Side-chain changes in a nanobody against a bacterial RNA-binding protein

The surface that the nanobody covered on its target, a bacterial RNA-binding protein, was formed mainly by helices and was rich in aliphatic and methionine side chains, with some polar residues among them. All structures and all gains or losses in binding came from computation, and none was checked by experiment.

Target sequence: MVELEKVLLNLVTPMVEEANSLDVRQMPSLNENEIILYVYAKSEDVARLIGRQGSMASALRQMMSIASRIEDKKITIKFETLTL

Starting nanobody: QVQLQESGGGLVQPGGSLRLSCAASGSISSFFAIGWYRQPPGKQREWVATILSNGNTFYADSVKGRFAISRDNAKNTVYLQMNDLKPEDTAVYYCNAVSIWSQSWGQGTQVTVSS

Backbone model:
Amino acid sequence: MVELEKVLLNLVTPMVEEANSLDVRQMPSLNENEIILYVYAKSEDVARLIGRQGSMASALRQMMSIASRIEDKKITIKFETLTL
Amino acid sequence: QVQLQESGGGLVQPGGSLRLSCAASGSISSFFAIGWYRQPPGKQREWVATILSNGNTFYADSVKGRFAISRDNAKNTVYLQMNDLKPEDTAVYYCNAVSIWSQSWGQGTQVTVSS
């Protein structure tokens, strides 16, 4: 069993300043061919994870696609700022 | 419980080259991603490059075309070849290895680019 939440968390932890505020969850999708992962972090860390012109976010999506070994499914990564 | 040791840092003039090594105490094939990060003086750590278990490589925009990441599975070592070095590349460089169970960090190696 591959825990995609844990894999993504381990990838993003070294990239953020406030690692204790990180949370990664897989969310339900209506599309069986889609996997949705949310990364919650403080606003400064969200900006860092997206990167200039989205370059970091794009790299993360590609890394997750390879790590999942699920070639038939689209992996979507969304970044959200923690409230509170 | 793989341990990582970086080496190859030093003082170099702008335009010069260095090759960093990240030696693992065990098999690097157990990690799906091995990457380099750097922390410039007074700044937050930033991602530099990553090599995946399938051999695919990814680079930050600031280093594309100048840096190359590679690995030698027989030596359990990952390399970062740094060419055309610039003062803004001055940082402590860290190696990081990620699996589904864990991640590991090295202690860092200093790279200083100064005339």
């Amino acid at each position: 069993m591959v825990e995609l939440e844990k894999v993504l968390l381990n990838l993003v932890t070294p990239m953020v300043e406030e690692a204790n505020s990180l949370d990664v969850r897989q969310m339900p999708s209506l599309n069986e061919n889609e996997i949705i992962l949310y990364v919650y972090a403080k606003s400064e860390d969200v900006a860092r994870l997206i990167g200039r012109q989205g370059s970091m976010a794009s790299a993360l999506r590609q890394m997750m696609s390879i790590a999942s070994r699920i070639e038939d499914k689209k992996i979507t990564i969304k970044f959200e700022t923690l409230t509170l | 419980q793989v341990q990582l040791q970086e080496s190859g840092g030093g003082l170099v003039q702008p335009g010069g080259s260095l090759r960093l090594s990240c030696a693992a105490s065990g098999s690097i094939s157990s990690f799906f991603a091995i990457g380099w990060y750097r922390q410039p003086p007074g700044k937050q750590r930033e991602w530099v490059a990553t090599i995946l278990s399938n051999g695919n490589t990814f680079y930050a925009d600031s280093v594309k075309g100048r840096f190359a990441i590679s690995r030698d599975n027989a030596k359990n070592t990952v390399y970062l070849q740094m060419n055309d070095l610039k003062p803004e590349d001055t940082a402590v460089y860290y190696c990081n290895a990620v699996s589904i169970w864990s991640q590991s960090w090295g202690q860092g190696t200093q790279v200083t680019v100064s005339s």

Residues were numbered sequentially along each chain, not by an antibody scheme. Each design was built on and compared with the reference, meaning the best design up to that point, beginning with the starting nanobody.

Design 1. With leucine in place of Ile100 in CDR3, the nanobody was predicted to bind about as tightly as the reference. Isoleucine had rested on target Val7, whereas leucine reached Ala67. One nonpolar contact apparently substituted for another, and the change was not kept.

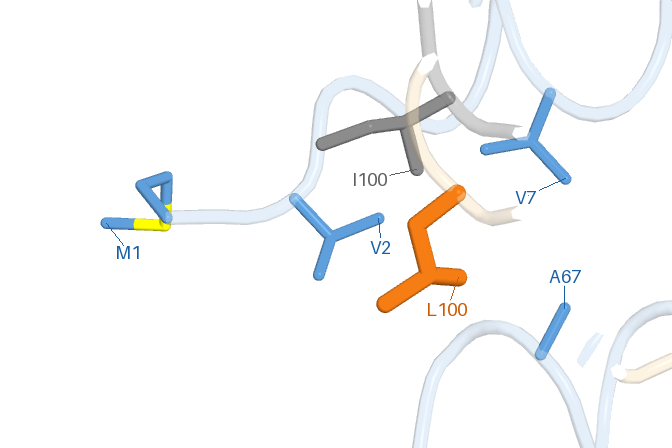
Leucine in place of Ile100 near target Met1, Val2, Val7 and Ala67, with the old side chain gray, the new one orange and target residues blue. Only one of the repeated predictions is pictured each time, with dashes for its possible hydrogen bonds; a bond that most other predictions lack is treated as absent in the text.

Design 2. For leucine in place of Phe58 in CDR2, the computed result was essentially unchanged binding. Both side chains lay against target Ala59, Gln62 and Met63, suggesting that this patch did not require an aromatic ring. Phe58 stayed.

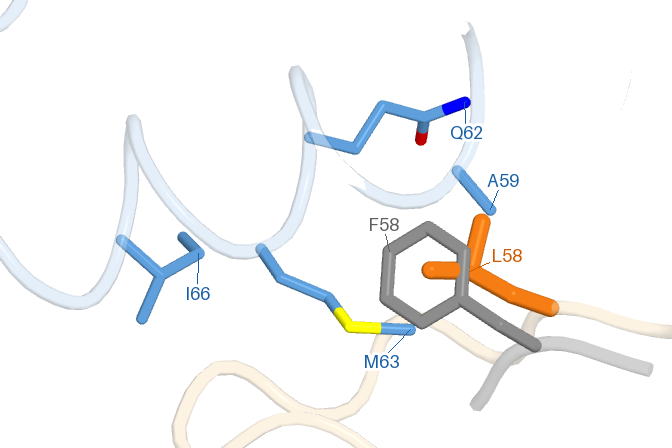
Leucine in place of Phe58, with target Ala59, Gln62, Met63 and Ile66.

Design 3. When isoleucine was put in place of Gln103 in CDR3, predicted binding improved greatly. Glutamine had only grazed target Asn10, Thr13 and Pro14, but isoleucine settled against them, probably because a branched hydrocarbon suited the proline ring and threonine methyl group. Elsewhere, binder Asp61 gained a hydrogen bond to target Ser55, and binder Ile100 moved from target Val7 to Lys6. This design became the reference.

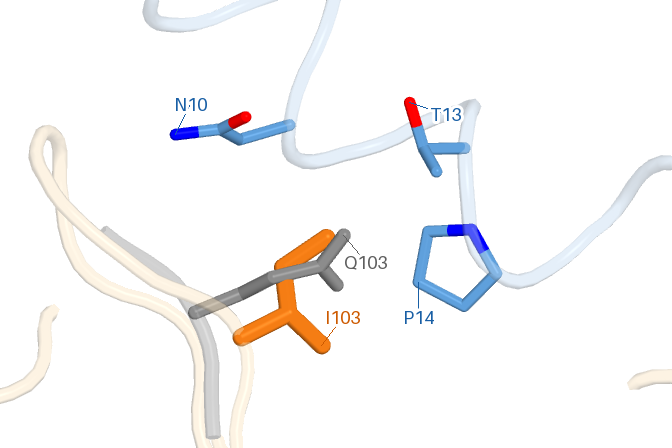
Isoleucine in place of Gln103, with target Asn10, Thr13 and Pro14.

Design 4. The predicted effect of phenylalanine in place of Leu52 in CDR2 was stronger binding. The ring kept leucine's contacts with target Met63 and Ile66 and extended to Leu11 and Ala67. This wider nonpolar coverage seemed to outweigh the contacts lost by binder Tyr37, Thr50 and Ile100 with target Met15, Met63 and Lys6, respectively. The change was carried forward.

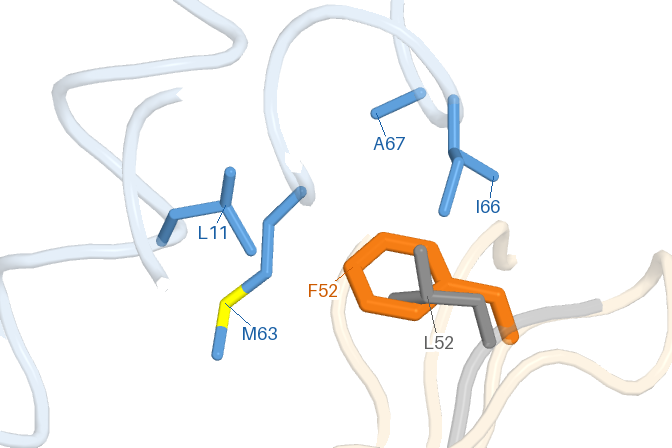
Phenylalanine in place of Leu52, with target Leu11, Met63, Ile66 and Ala67.

Design 5. A variant with methionine in place of Phe32 in CDR1 and aspartate in place of Asn56 in CDR2 was expected to bind more tightly than the reference. Flexible methionine retained target Val7 and Leu11 and exchanged Ala67 for Met63, while binder Ile100 picked up Ala67. Asparagine had contacted target Ile66, whereas aspartate only skimmed Ala59. The binder appeared to have resettled on the helices, and neither change could be credited alone. Both were kept.

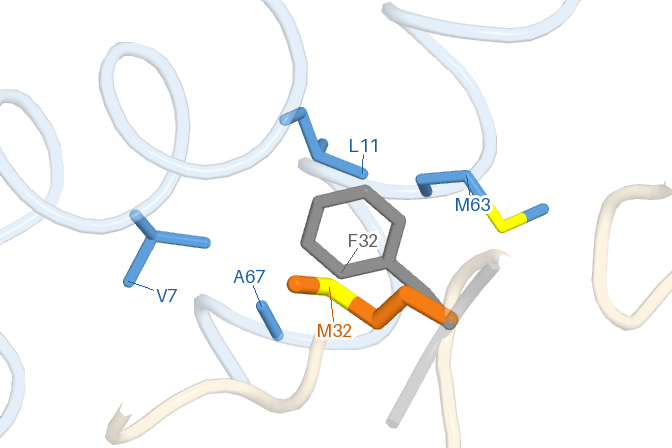
Methionine in place of Phe32, with target Val7, Leu11, Met63 and Ala67 and the old binder laid onto the new pose.

Design 6. For methionine in place of Thr50 together with valine in place of Ser53, both in CDR2, the computed result was weaker binding. Methionine met target Met15 as threonine had. Valine pressed on target Met63, where serine had lightly touched Met63 and Ile66. These contacts did not explain the loss, and both changes were dropped.

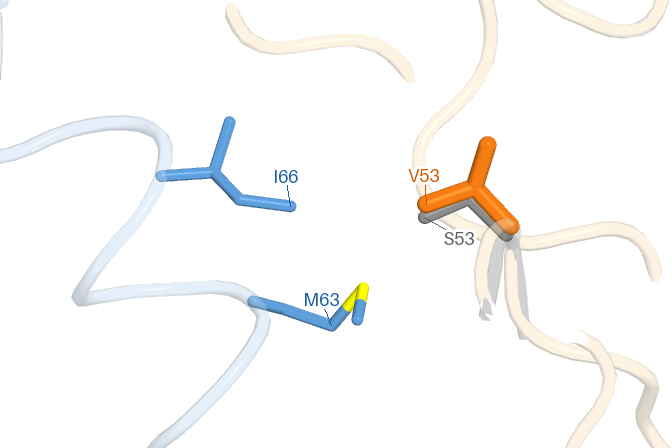
Valine in place of Ser53, with target Met63 and Ile66.

Design 7. If threonine stood in place of Ile100, the nanobody was modelled to bind equally well. Contact at this position moved from target Ala67 to Val2, and binder Trp101 gained target Met1. As with leucine earlier, the position appeared tolerant, and Ile100 was retained.

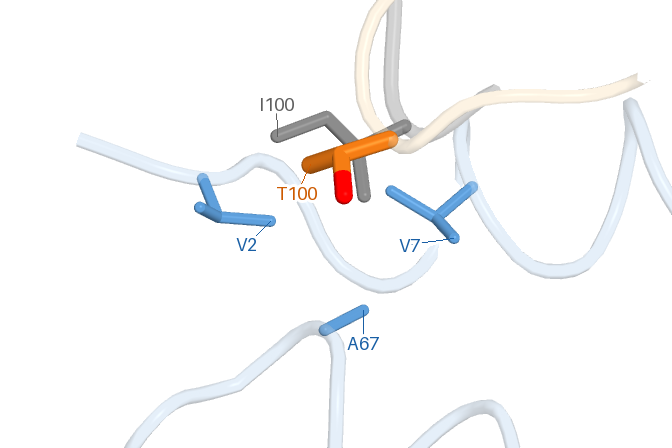
Threonine in place of Ile100, with target Val2, Val7 and Ala67.

Design 8. The expected effect of tyrosine in place of Asn96 in CDR3 was neither stronger nor weaker binding. The ring lay on target Pro14, which asparagine had hardly reached, but binder framework residue Tyr37 lost its own contact with that proline. One tyrosine seemed merely to take over from another, and the reference stood.

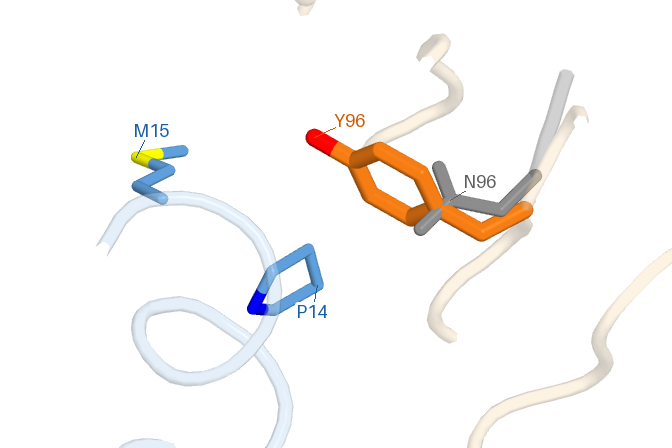
Tyrosine in place of Asn96, with target Pro14 and Met15.

Design 9. The variant with glutamate in place of Val98 in CDR3 was predicted to bind far less tightly than the reference. Valine had sat against target Asn10 and Leu11, and the variant could not be placed reliably on the target. A carboxylate beside leucine would probably shed water without gaining a compensating partner. Val98 remained.

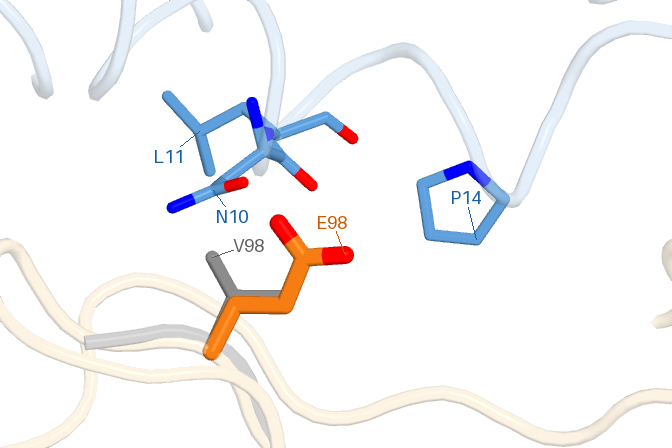
Glutamate in place of Val98, with target Asn10, Leu11 and Pro14 and the variant laid onto the earlier design's pose.

Design 10. For tyrosine in place of both Phe52 and Phe58, the computed result was much weaker binding, with no dependable binding arrangement. In the reference as it now stood, Phe52 lay among target Met15, Met56, Ala59, Leu60 and Met63, and Phe58 covered Ser55, Met56 and Ala59. A hydroxyl may have been too polar or too bulky for these surroundings, although the responsible position was not isolated. Neither change was kept.

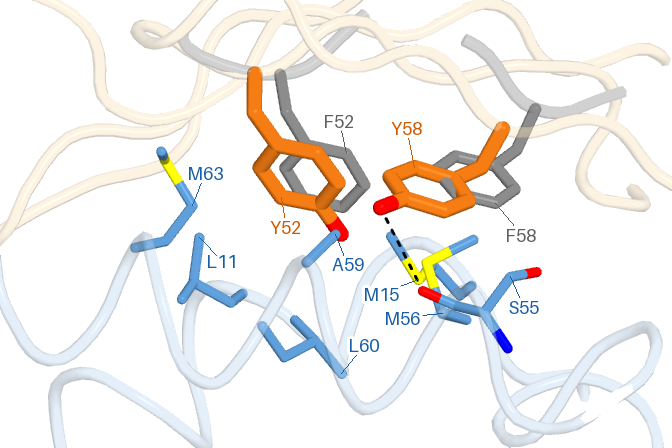
Tyrosines in place of Phe52 and Phe58, with target Leu11, Met15, Ser55, Met56, Ala59, Leu60 and Met63.

Design 11. When lysine was put in place of Phe58, predicted binding fell sharply, and the binder's position became uncertain. Phenylalanine had covered target Ser55, Met56 and Ala59, which offered no opposite charge to lysine. Since leucine had been tolerated in an earlier reference, the charge was a likelier cause than the missing ring. Phe58 again stayed.

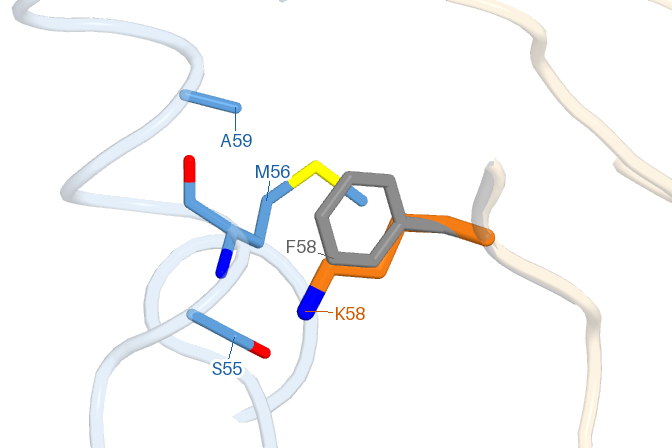
Lysine in place of Phe58, with target Ser55, Met56 and Ala59 and the variant laid onto the earlier design's pose.

Design 12. The modelled effect of serine in place of Asn54 in CDR2 was little or no difference in binding. Asparagine had formed a hydrogen bond to target Gln62 and leaned on Met63, while the shorter serine only brushed them. The bond evidently added little, perhaps because water could replace it. The reference was unchanged.

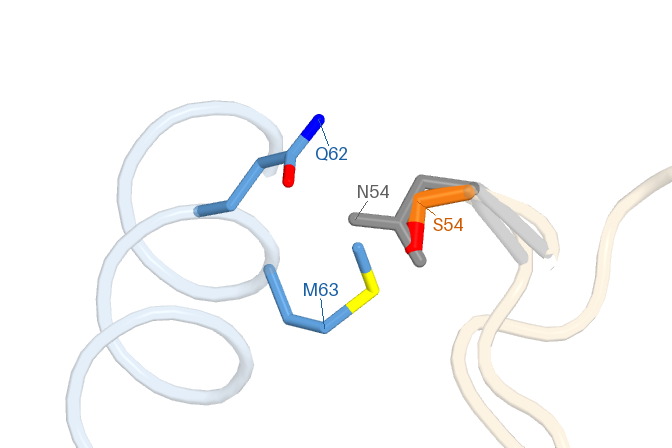
Serine in place of Asn54, with target Gln62 and Met63.

Design 13. A variant with glutamate in place of Met32 and valine in place of Phe58 was expected to bind far less tightly than the reference. Methionine had contacted target Val7, Leu11 and Met63, but glutamate held no stable contact. Valine kept target Ala59 and traded Ser55 and Met56 for Gln62 and Met63. Binder Trp47, Thr50 and Phe52 also lost target Arg48, Met15 and Met56, respectively. Either the charge facing a nonpolar patch or the smaller side chain could have been responsible, and both were discarded.

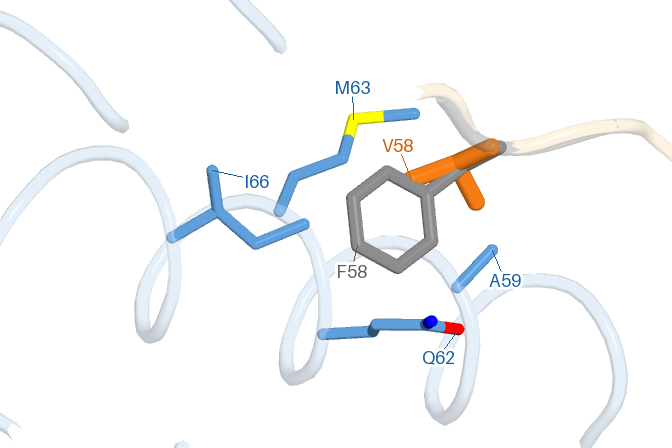
Valine in place of Phe58, with target Ala59, Gln62, Met63 and Ile66 and the old binder laid onto the new pose.

Design 14. For leucine in place of Met32 together with tyrosine in place of Ser102 in CDR3, the computed result was stronger binding. Leucine kept target Leu11 and Met63 and reached Ile66 instead of Val7. Tyrosine, like serine, made only glancing contact with target Asn10. A better nonpolar fit at position 32 was plausible, but the changes were not tested separately. This design became the reference.

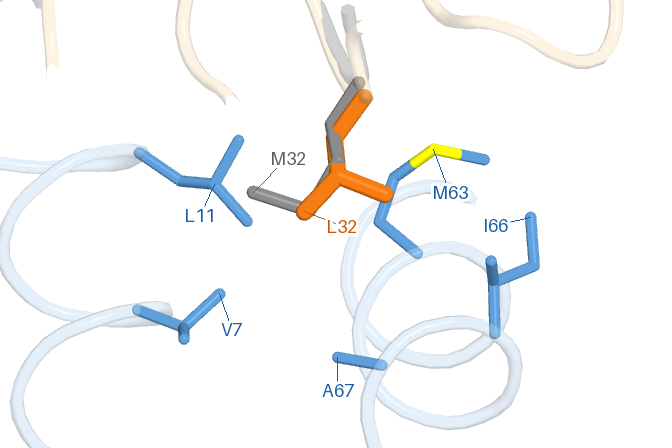
Leucine in place of Met32, with target Val7, Leu11, Met63, Ile66 and Ala67.

Design 15. If alanine stood in place of Ser53, the nanobody was modelled to bind equally well. Alanine rested on target Met63, whereas serine had only skirted Met63 and Ile66. The hydroxyl seemed dispensable and the closer contact of little value, so Ser53 remained.

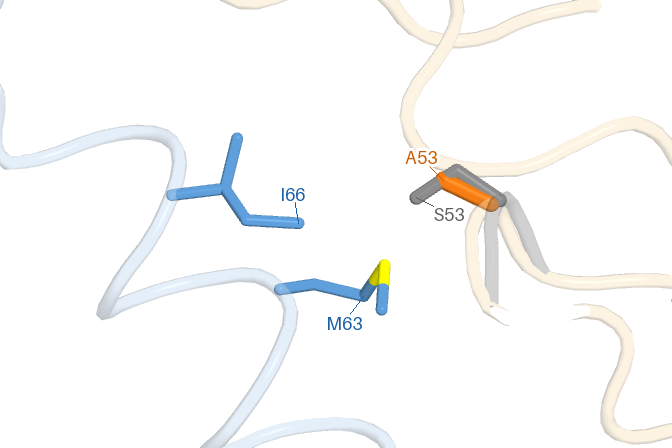
Alanine in place of Ser53, with target Met63 and Ile66.

Design 16. The predicted effect of glutamate in place of Ile103 was far weaker binding. Isoleucine had lain against target Asn10, and no trustworthy complex emerged for the variant. Together with the earlier advantage of isoleucine over glutamine, this suggested a preference for a nonpolar side chain even beside a polar target residue. The change was not kept.

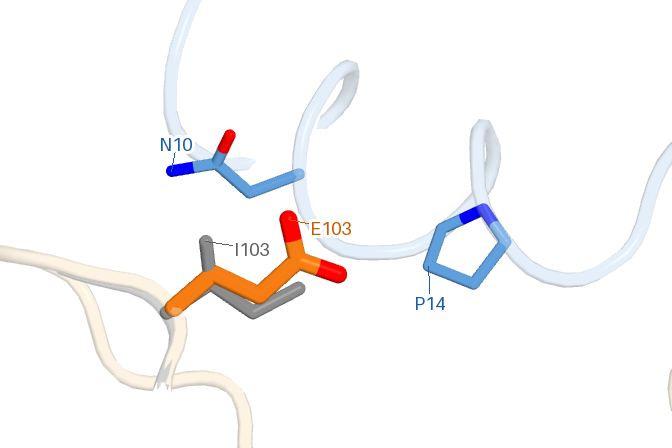
Glutamate in place of Ile103, with target Asn10 and Pro14 and the variant laid onto the earlier design's pose.

Design 14 was the best overall and was predicted to bind far better than the starting nanobody, with a confidently modelled interface. It differed from the start by Leu32, Phe52, Asp56, Tyr102 and Ile103.

Final nanobody: QVQLQESGGGLVQPGGSLRLSCAASGSISSFLAIGWYRQPPGKQREWVATIFSNGDTFYADSVKGRFAISRDNAKNTVYLQMNDLKPEDTAVYYCNAVSIWYISWGQGTQVTVSS

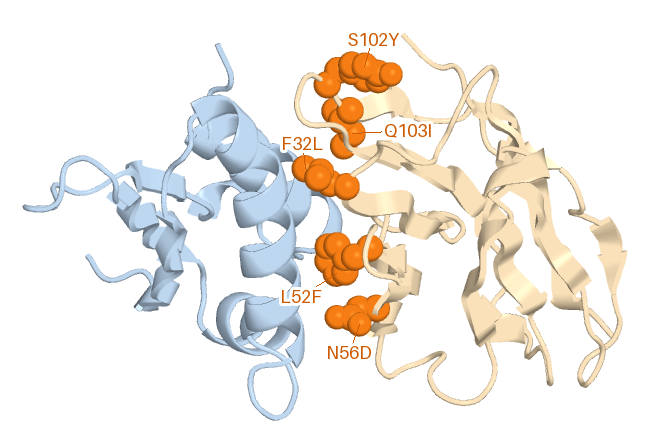
The final complex, with the target pale blue, the binder pale orange and side chains that differ from the start as orange spheres.

The predictions favored nonpolar coverage of the target's helices. On the binder, this meant phenylalanine at 52 among target Met15, Met56, Ala59, Leu60 and Met63, and a sizeable nonpolar residue at 58 over Ser55, Met56 and Ala59. It also meant Val98 and Ile103 near target Asn10 and, on evidence from paired changes only, leucine at 32 against Leu11, Met63 and Ile66. Binder framework residues Tyr37 and Trp105 on target Pro14, and Trp47 on Met15, Arg48 and Met56, contributed to the modelled interface but were never varied. Binder positions 53, 54, 96 and 100 tolerated the single changes tried, without gain.

The predictions disfavored charge at binder positions 58, 98 and 103, as well as the pairings of Glu32 with Val58, Tyr52 with Tyr58, and Met50 with Val53. Overall, they favored well-fitted, uncharged, hydrophobic side chains wherever the binder pressed closely on the helices.